# Mutating a nanobody against a PqqD family chaperone

The target is a PqqD family peptide modification chaperone from Niveispirillum sp. SYP-B3756: MFLLQTGAIMTITSETRISQASPPPLFSEVDDEVVMLDVISGCYYNLDPVGSDIWKRLQNVMSVGELCAALQRDYNADAETIQHDVIPWLDQMLERDLIIIIN

The starting nanobody is: EVQLVESGGGQVETGGSLRLSCQASGSILGIRAMAWFRQRPGKEREFVATILLEDDKTTYGSSVKGRFTISRDNAKSTVYLQMNSLKPEDTAVYYCYARMRGRRSWGQGTQVTVSS

Predicted complex (target, then binder):
């Protein structure tokens, strides 16, 4: 029996491995920002330059810890700032079905 | 874990009809959408049809719109693809697909062959 329900909330940790969904949504880049169409939902999304950078890195599987470390290094930002911004962003991407968790 | 099993594939003449079935089992309560994709010979896997389980909204690929219909039987945890007015270009392996938050499942695929 198919039922719509809110599934268990998965907690994102530094060990959580993630990548773009497969197959990925249709996307293109306009002025350093990714624009996406999810044909399943019919929704369009626009990522800002930082989100677009993260999206492109996720063409390969990464752990959240690896992603955060790379962003700290590349944007010269501290760990607290990165985690404060990145974790909610990843959760939103999961909720929008744009990224997947790799076990 | 969600397992998907397709059935109903086969050989049919141009203009004929087939109905594919996909039965879902396992942790199915988290499924948000069910879909069909296909892989034509020498081509990449492509979107065919989807149904959102929240509201039964359906969407179709342009090459099949008007000829194919996706539907579901909630009690049987089964999604169907009714394929009418089949053309040789519809020859492909058809895959069932399920979308869950952060996860995806694919079936093994079922062959549809449309002969001239």

The target site includes loop residues P23, V39, I40 and S41, the acids D38, D91, E95 and D97, and a strand carrying I100 and I101. The starting nanobody also touches the target's N-terminus. Numbering is sequential along each chain, not by an antibody scheme. All structures and binding effects here are predicted, not measured.

## 1. A33K+L52N+R104A

Nanobody A33 grazes target I40, L52 rests on it, and R104 meets target I100 and hydrogen-bonds to target D97's backbone. What happens when all three change?

Result: The variant scores far below the starting design, which remains the current lead. No reliable complex is predicted, and the mutations' effects cannot be separated.

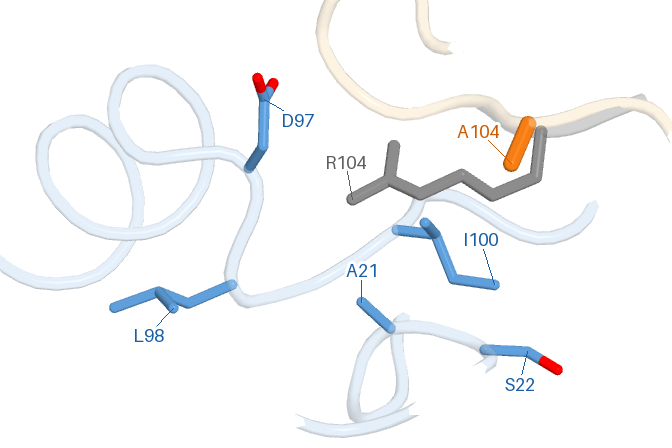
R104A, with the old side chain gray, the new one orange, and target residues including S22, D97 and I100 blue. These views use one predicted model apiece and draw its polar contacts as dashes; the description keeps to bonds found in a majority of the models.

## 2. T50Y

T50 in CDR2 lies against target I40. How does a large aromatic ring fare here?

Result: Computed binding goes down sharply, with no dependable binding mode. There is probably too little room beside target I40, and threonine stays.

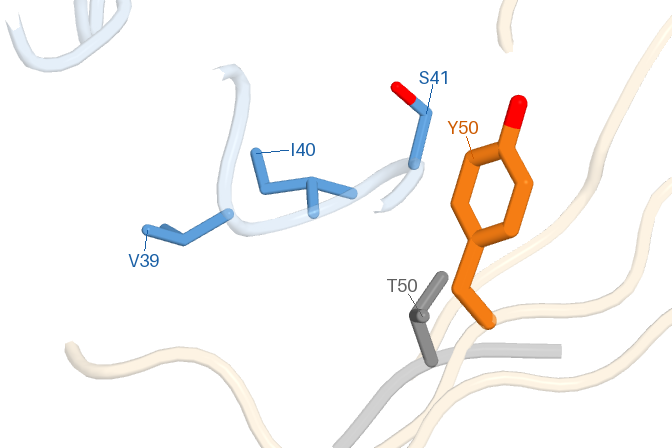
T50Y with target V39, I40 and S41.

## 3. G102Y

G102 in CDR3 shares a backbone hydrogen bond with target I101. What does adding a tyrosine side chain do?

Result: The predicted effect is negative, so glycine stays. Tyrosine keeps the bond and touches target M10, L94 and I101, but nanobody R32 and R101 lose salt bridges to target E95 and D91, respectively, and nanobody F47 leaves target I40. Fitting the ring may shift the wider interface.

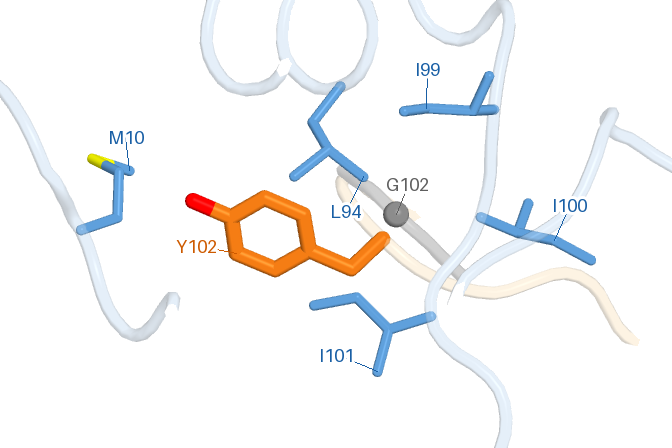
G102Y with target M10, L94 and I101.

## 4. R32L

R32 in CDR1 forms salt bridges with target E95 and D97 and hydrogen-bonds to E95's backbone. What if it becomes leucine?

Result: The variant comes out far behind in the prediction, has no trustworthy placement, and is dropped. A nonpolar side chain cannot pair with these acids, which likely explains the loss.

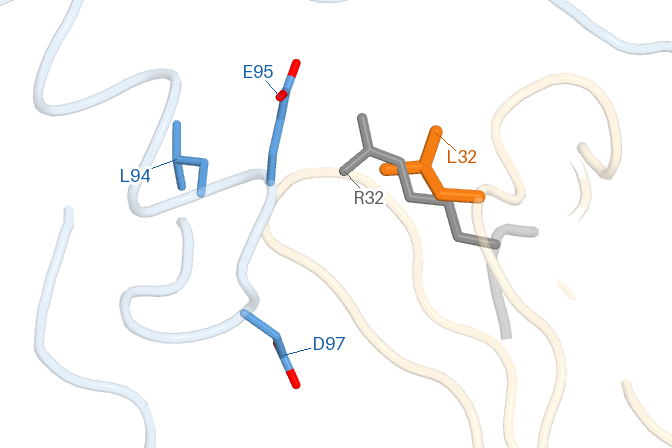
R32L with target L94, E95 and D97.

## 5. R99S

R99 in CDR3 makes a salt bridge to target D38 and lies against target I40 and D97. How does a small, polar serine compare?

Result: It scores far below the current lead, and arginine stays. The model finds no convincing complex, plausibly because serine lacks both reach and charge.

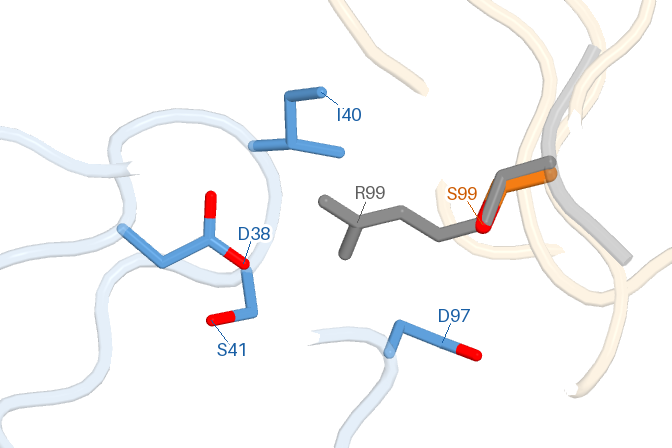
R99S with target D38, I40 and D97.

## 6. R104E

Nanobody R104 touches target I100 and hydrogen-bonds to target D97's backbone. What does reversing its charge do?

Result: Computed binding is about unchanged, and the current lead stands. Glutamate still touches target I100 and bonds to target S22's backbone instead, suggesting that positive charge is dispensable here.

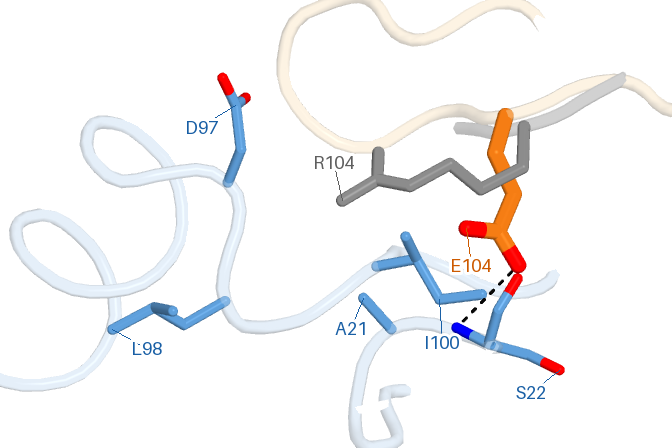
R104E with target S22, D97 and I100.

## 7. L53I+R99W+R103E

Nanobody L53 contacts target F2, R99 pairs with target D38, and R103 brushes target M10, I100 and N103. How does this combination fare?

Result: The predicted effect is strongly negative, no clear pose emerges, and nothing is kept. Losing R99 is a plausible cause, given variant 5, but is not isolated here.

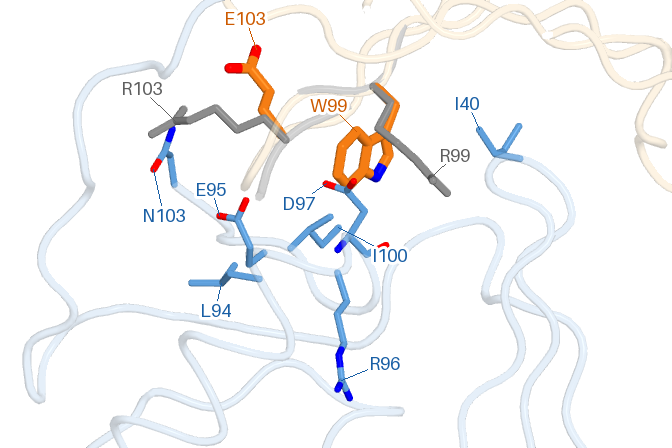
R99W+R103E laid onto the earlier design's pose, with target I40, D97, I100 and N103.

## 8. R99Y

Nanobody R99 combines its salt bridge to target D38 with packing against target I40 and D97. What happens with tyrosine there?

Result: Computed binding goes down steeply, leaving the pose uncertain, and arginine stays. Neither a small nor a large neutral residue substitutes, which points to a need for arginine's charged tip.

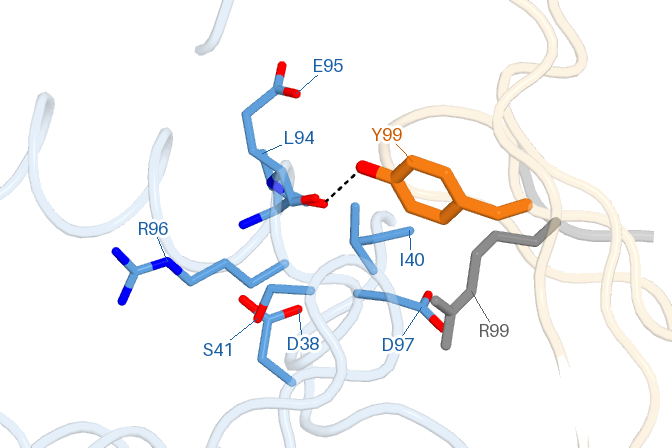
R99Y with target D38, I40 and D97.

## 9. R101G

R101 in CDR3 meets a target helix, forming salt bridges with its D91 and E95 and resting on its L94. What if the side chain is removed?

Result: The variant scores far below the current lead and is discarded. It has no reliable pose, presumably because glycine offers neither charge pairing nor side-chain packing.

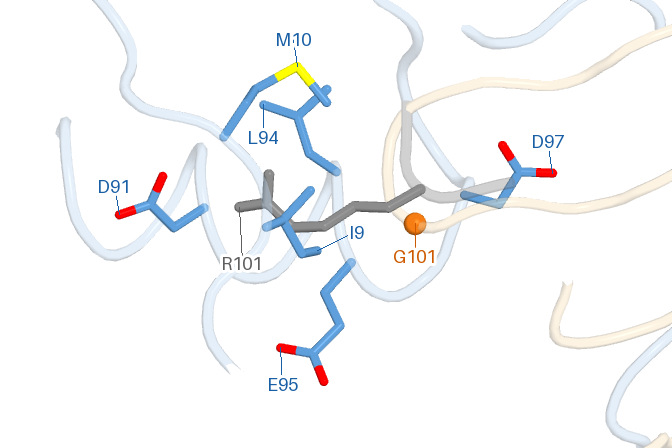
R101G with target D91, L94 and E95.

## 10. I28T+L52D+R104A

Nanobody I28 touches target M1, L52 touches target I40, and R104 meets target D97 and I100. What is their replacements' combined effect?

Result: The variant comes out about level in the prediction and is not adopted. In the nanobody, T28 and G30 gain hydrogen bonds to the backbones of target M1 and L3, D52 has no lasting contact, and A104 only skims target S22 and I100. Positions 52 and 104 appear tolerant, which casts suspicion on A33K in variant 1 without proving it responsible.

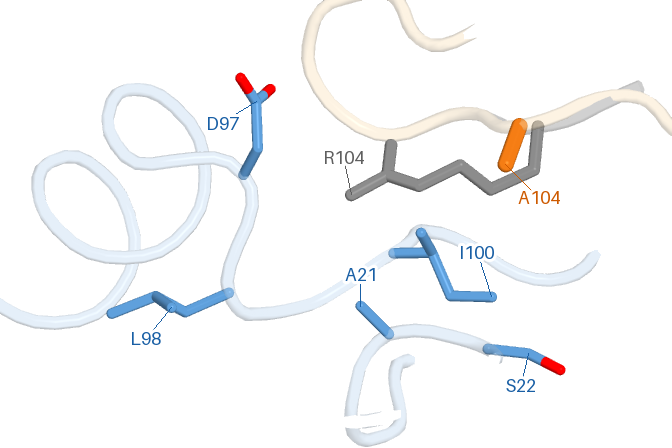
R104A with target S22, D97 and I100.

## 11. R32F

Nanobody R32 pairs with target E95 and D97. How does phenylalanine's flat ring compare?

Result: The predicted effect is large and negative, with no settled complex, so arginine stays. As with leucine, hydrophobic bulk seems unable to replace the salt bridges.

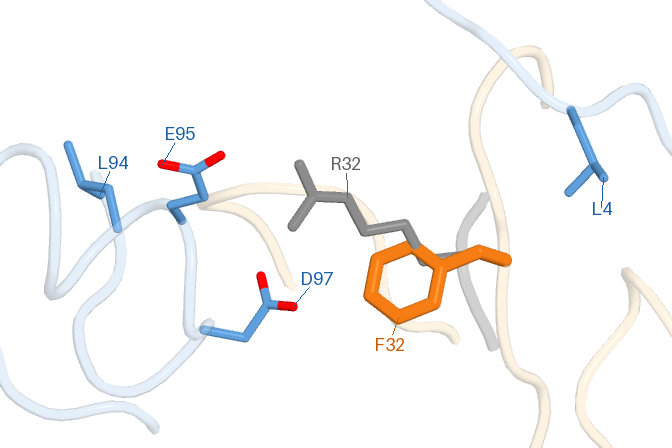
R32F with target L94, E95 and D97.

## 12. R103Y

R103 in CDR3 makes only glancing contact with target M10, I100 and N103. What does tyrosine do there?

Result: Computed binding goes up, and this variant becomes the current lead. Nanobody Y103 settles against target M10 and I101, whose nonpolar surface probably suits a ring better than a charge.

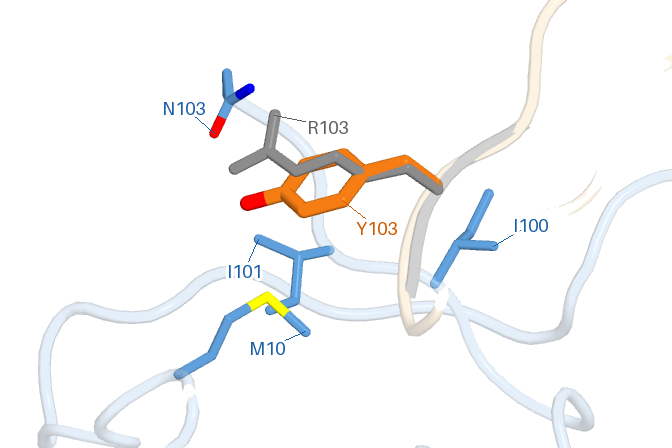
R103Y with target M10, I100, I101 and N103.

## 13. L29S+G30L+L53M

In the current lead, L29 touches target L3 and Q5, sharing a backbone hydrogen bond with the latter. Nanobody G30 has no steady partner, and L53 rests on target F2. What follows from changing all three?

Result: The variant comes out ahead in the prediction and becomes the current lead. None of the new residues holds a steady target contact. Nanobody I31 loses its packing and N74 its hydrogen bonds with target F2, while nanobody Y97 gains contact with target I40. These changes do not clearly explain the gain, and no single mutation can be credited.

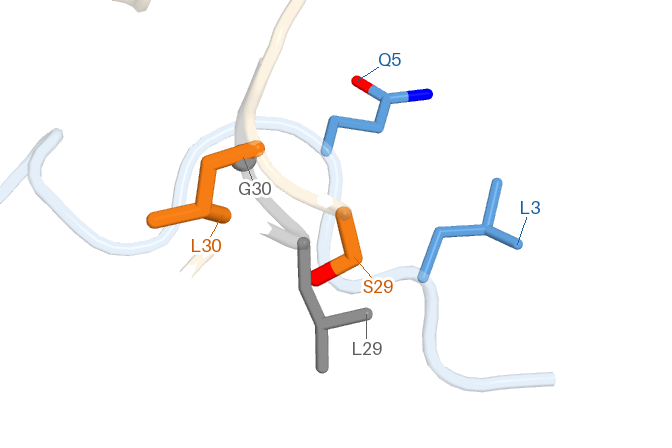
L29S+G30L with target L3 and Q5.

## 14. L52R+R99K+Y103F

Nanobody L52 lies against target I40 and S41, R99 pairs with target D38, and Y103 now just grazes target I100. How do one new charge and two conservative swaps fare?

Result: The variant scores far below the current lead, lacks a credible pose, and is dropped. Lysine may not reproduce arginine's geometry at position 99, though either other mutation could contribute.

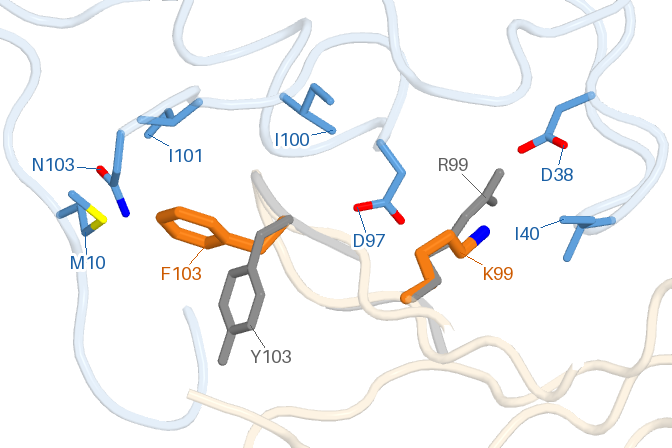
R99K+Y103F with target M10, D38, I40, D97 and I100.

## 15. T50M+Y97I+G102I

Nanobody T50 contacts target I40, Y97 contacts target P23 and I40, and G102 bonds to target I101's backbone. What if all become aliphatic, nonpolar residues?

Result: Computed binding goes far down, no dependable complex emerges, and the current lead stands. Crowding at positions 50 and 102 would fit variants 2 and 3, but losing the ring at 97 may also matter.

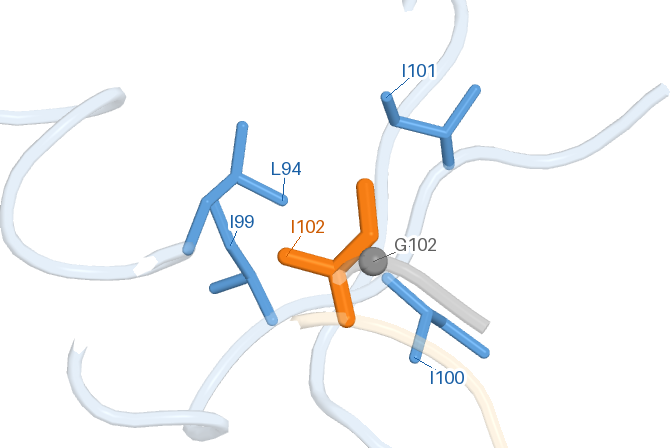
G102I laid onto the earlier design's pose, with target L94, I99, I100 and I101.

## 16. T50A

Nanobody T50 sits against target I40. What does alanine do in its place?

Result: The predicted effect is positive, and the mutation is kept. A50 still touches target I40, and nanobody T59 gains hydrogen bonds to the backbones of target V39 and I40. The smaller side chain may let this target loop sit closer.

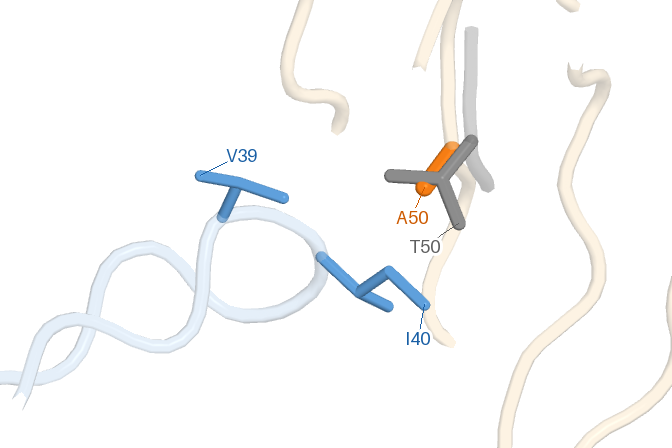
T50A with target V39 and I40.

## What the predictions favor

The best design is variant 16, which carries L29S+G30L+T50A+L53M+R103Y. It scores far above the start and has a confidently predicted interface.

Its sequence is: EVQLVESGGGQVETGGSLRLSCQASGSISLIRAMAWFRQRPGKEREFVAAILMEDDKTTYGSSVKGRFTISRDNAKSTVYLQMNSLKPEDTAVYYCYARMRGYRSWGQGTQVTVSS

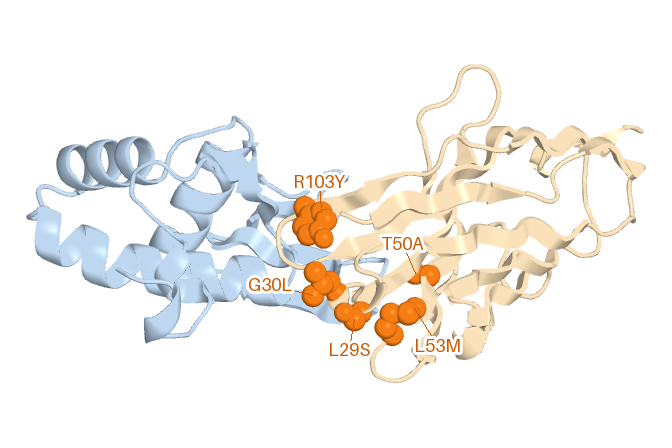
The final complex, with the target pale blue, the nanobody pale orange, and side chains that differ from the start as orange spheres.

The predictions favor arginines at nanobody positions 32, 99 and 101, facing the target acids D38, D91, E95 and D97. Every variant that replaces one falls far behind. Arginines without such salt bridges are more negotiable: position 104 tolerates glutamate, and 103 does better with tyrosine.

Around target P23, V39 and I40, the modelled interface uses nanobody aromatics F37, F47, Y97 and W106, although none is tested alone. A small side chain is favored at nanobody position 50, with K57 and T59 hydrogen-bonding to the target loop's backbone. Glycine is favored at nanobody position 102, where the backbone pairs with target I101.

The predictions argue against adding bulk at positions 50 or 102 and against trading salt bridges for extra nonpolar contact. Steady contact with the target's N-terminus appears unnecessary, since the best design has none.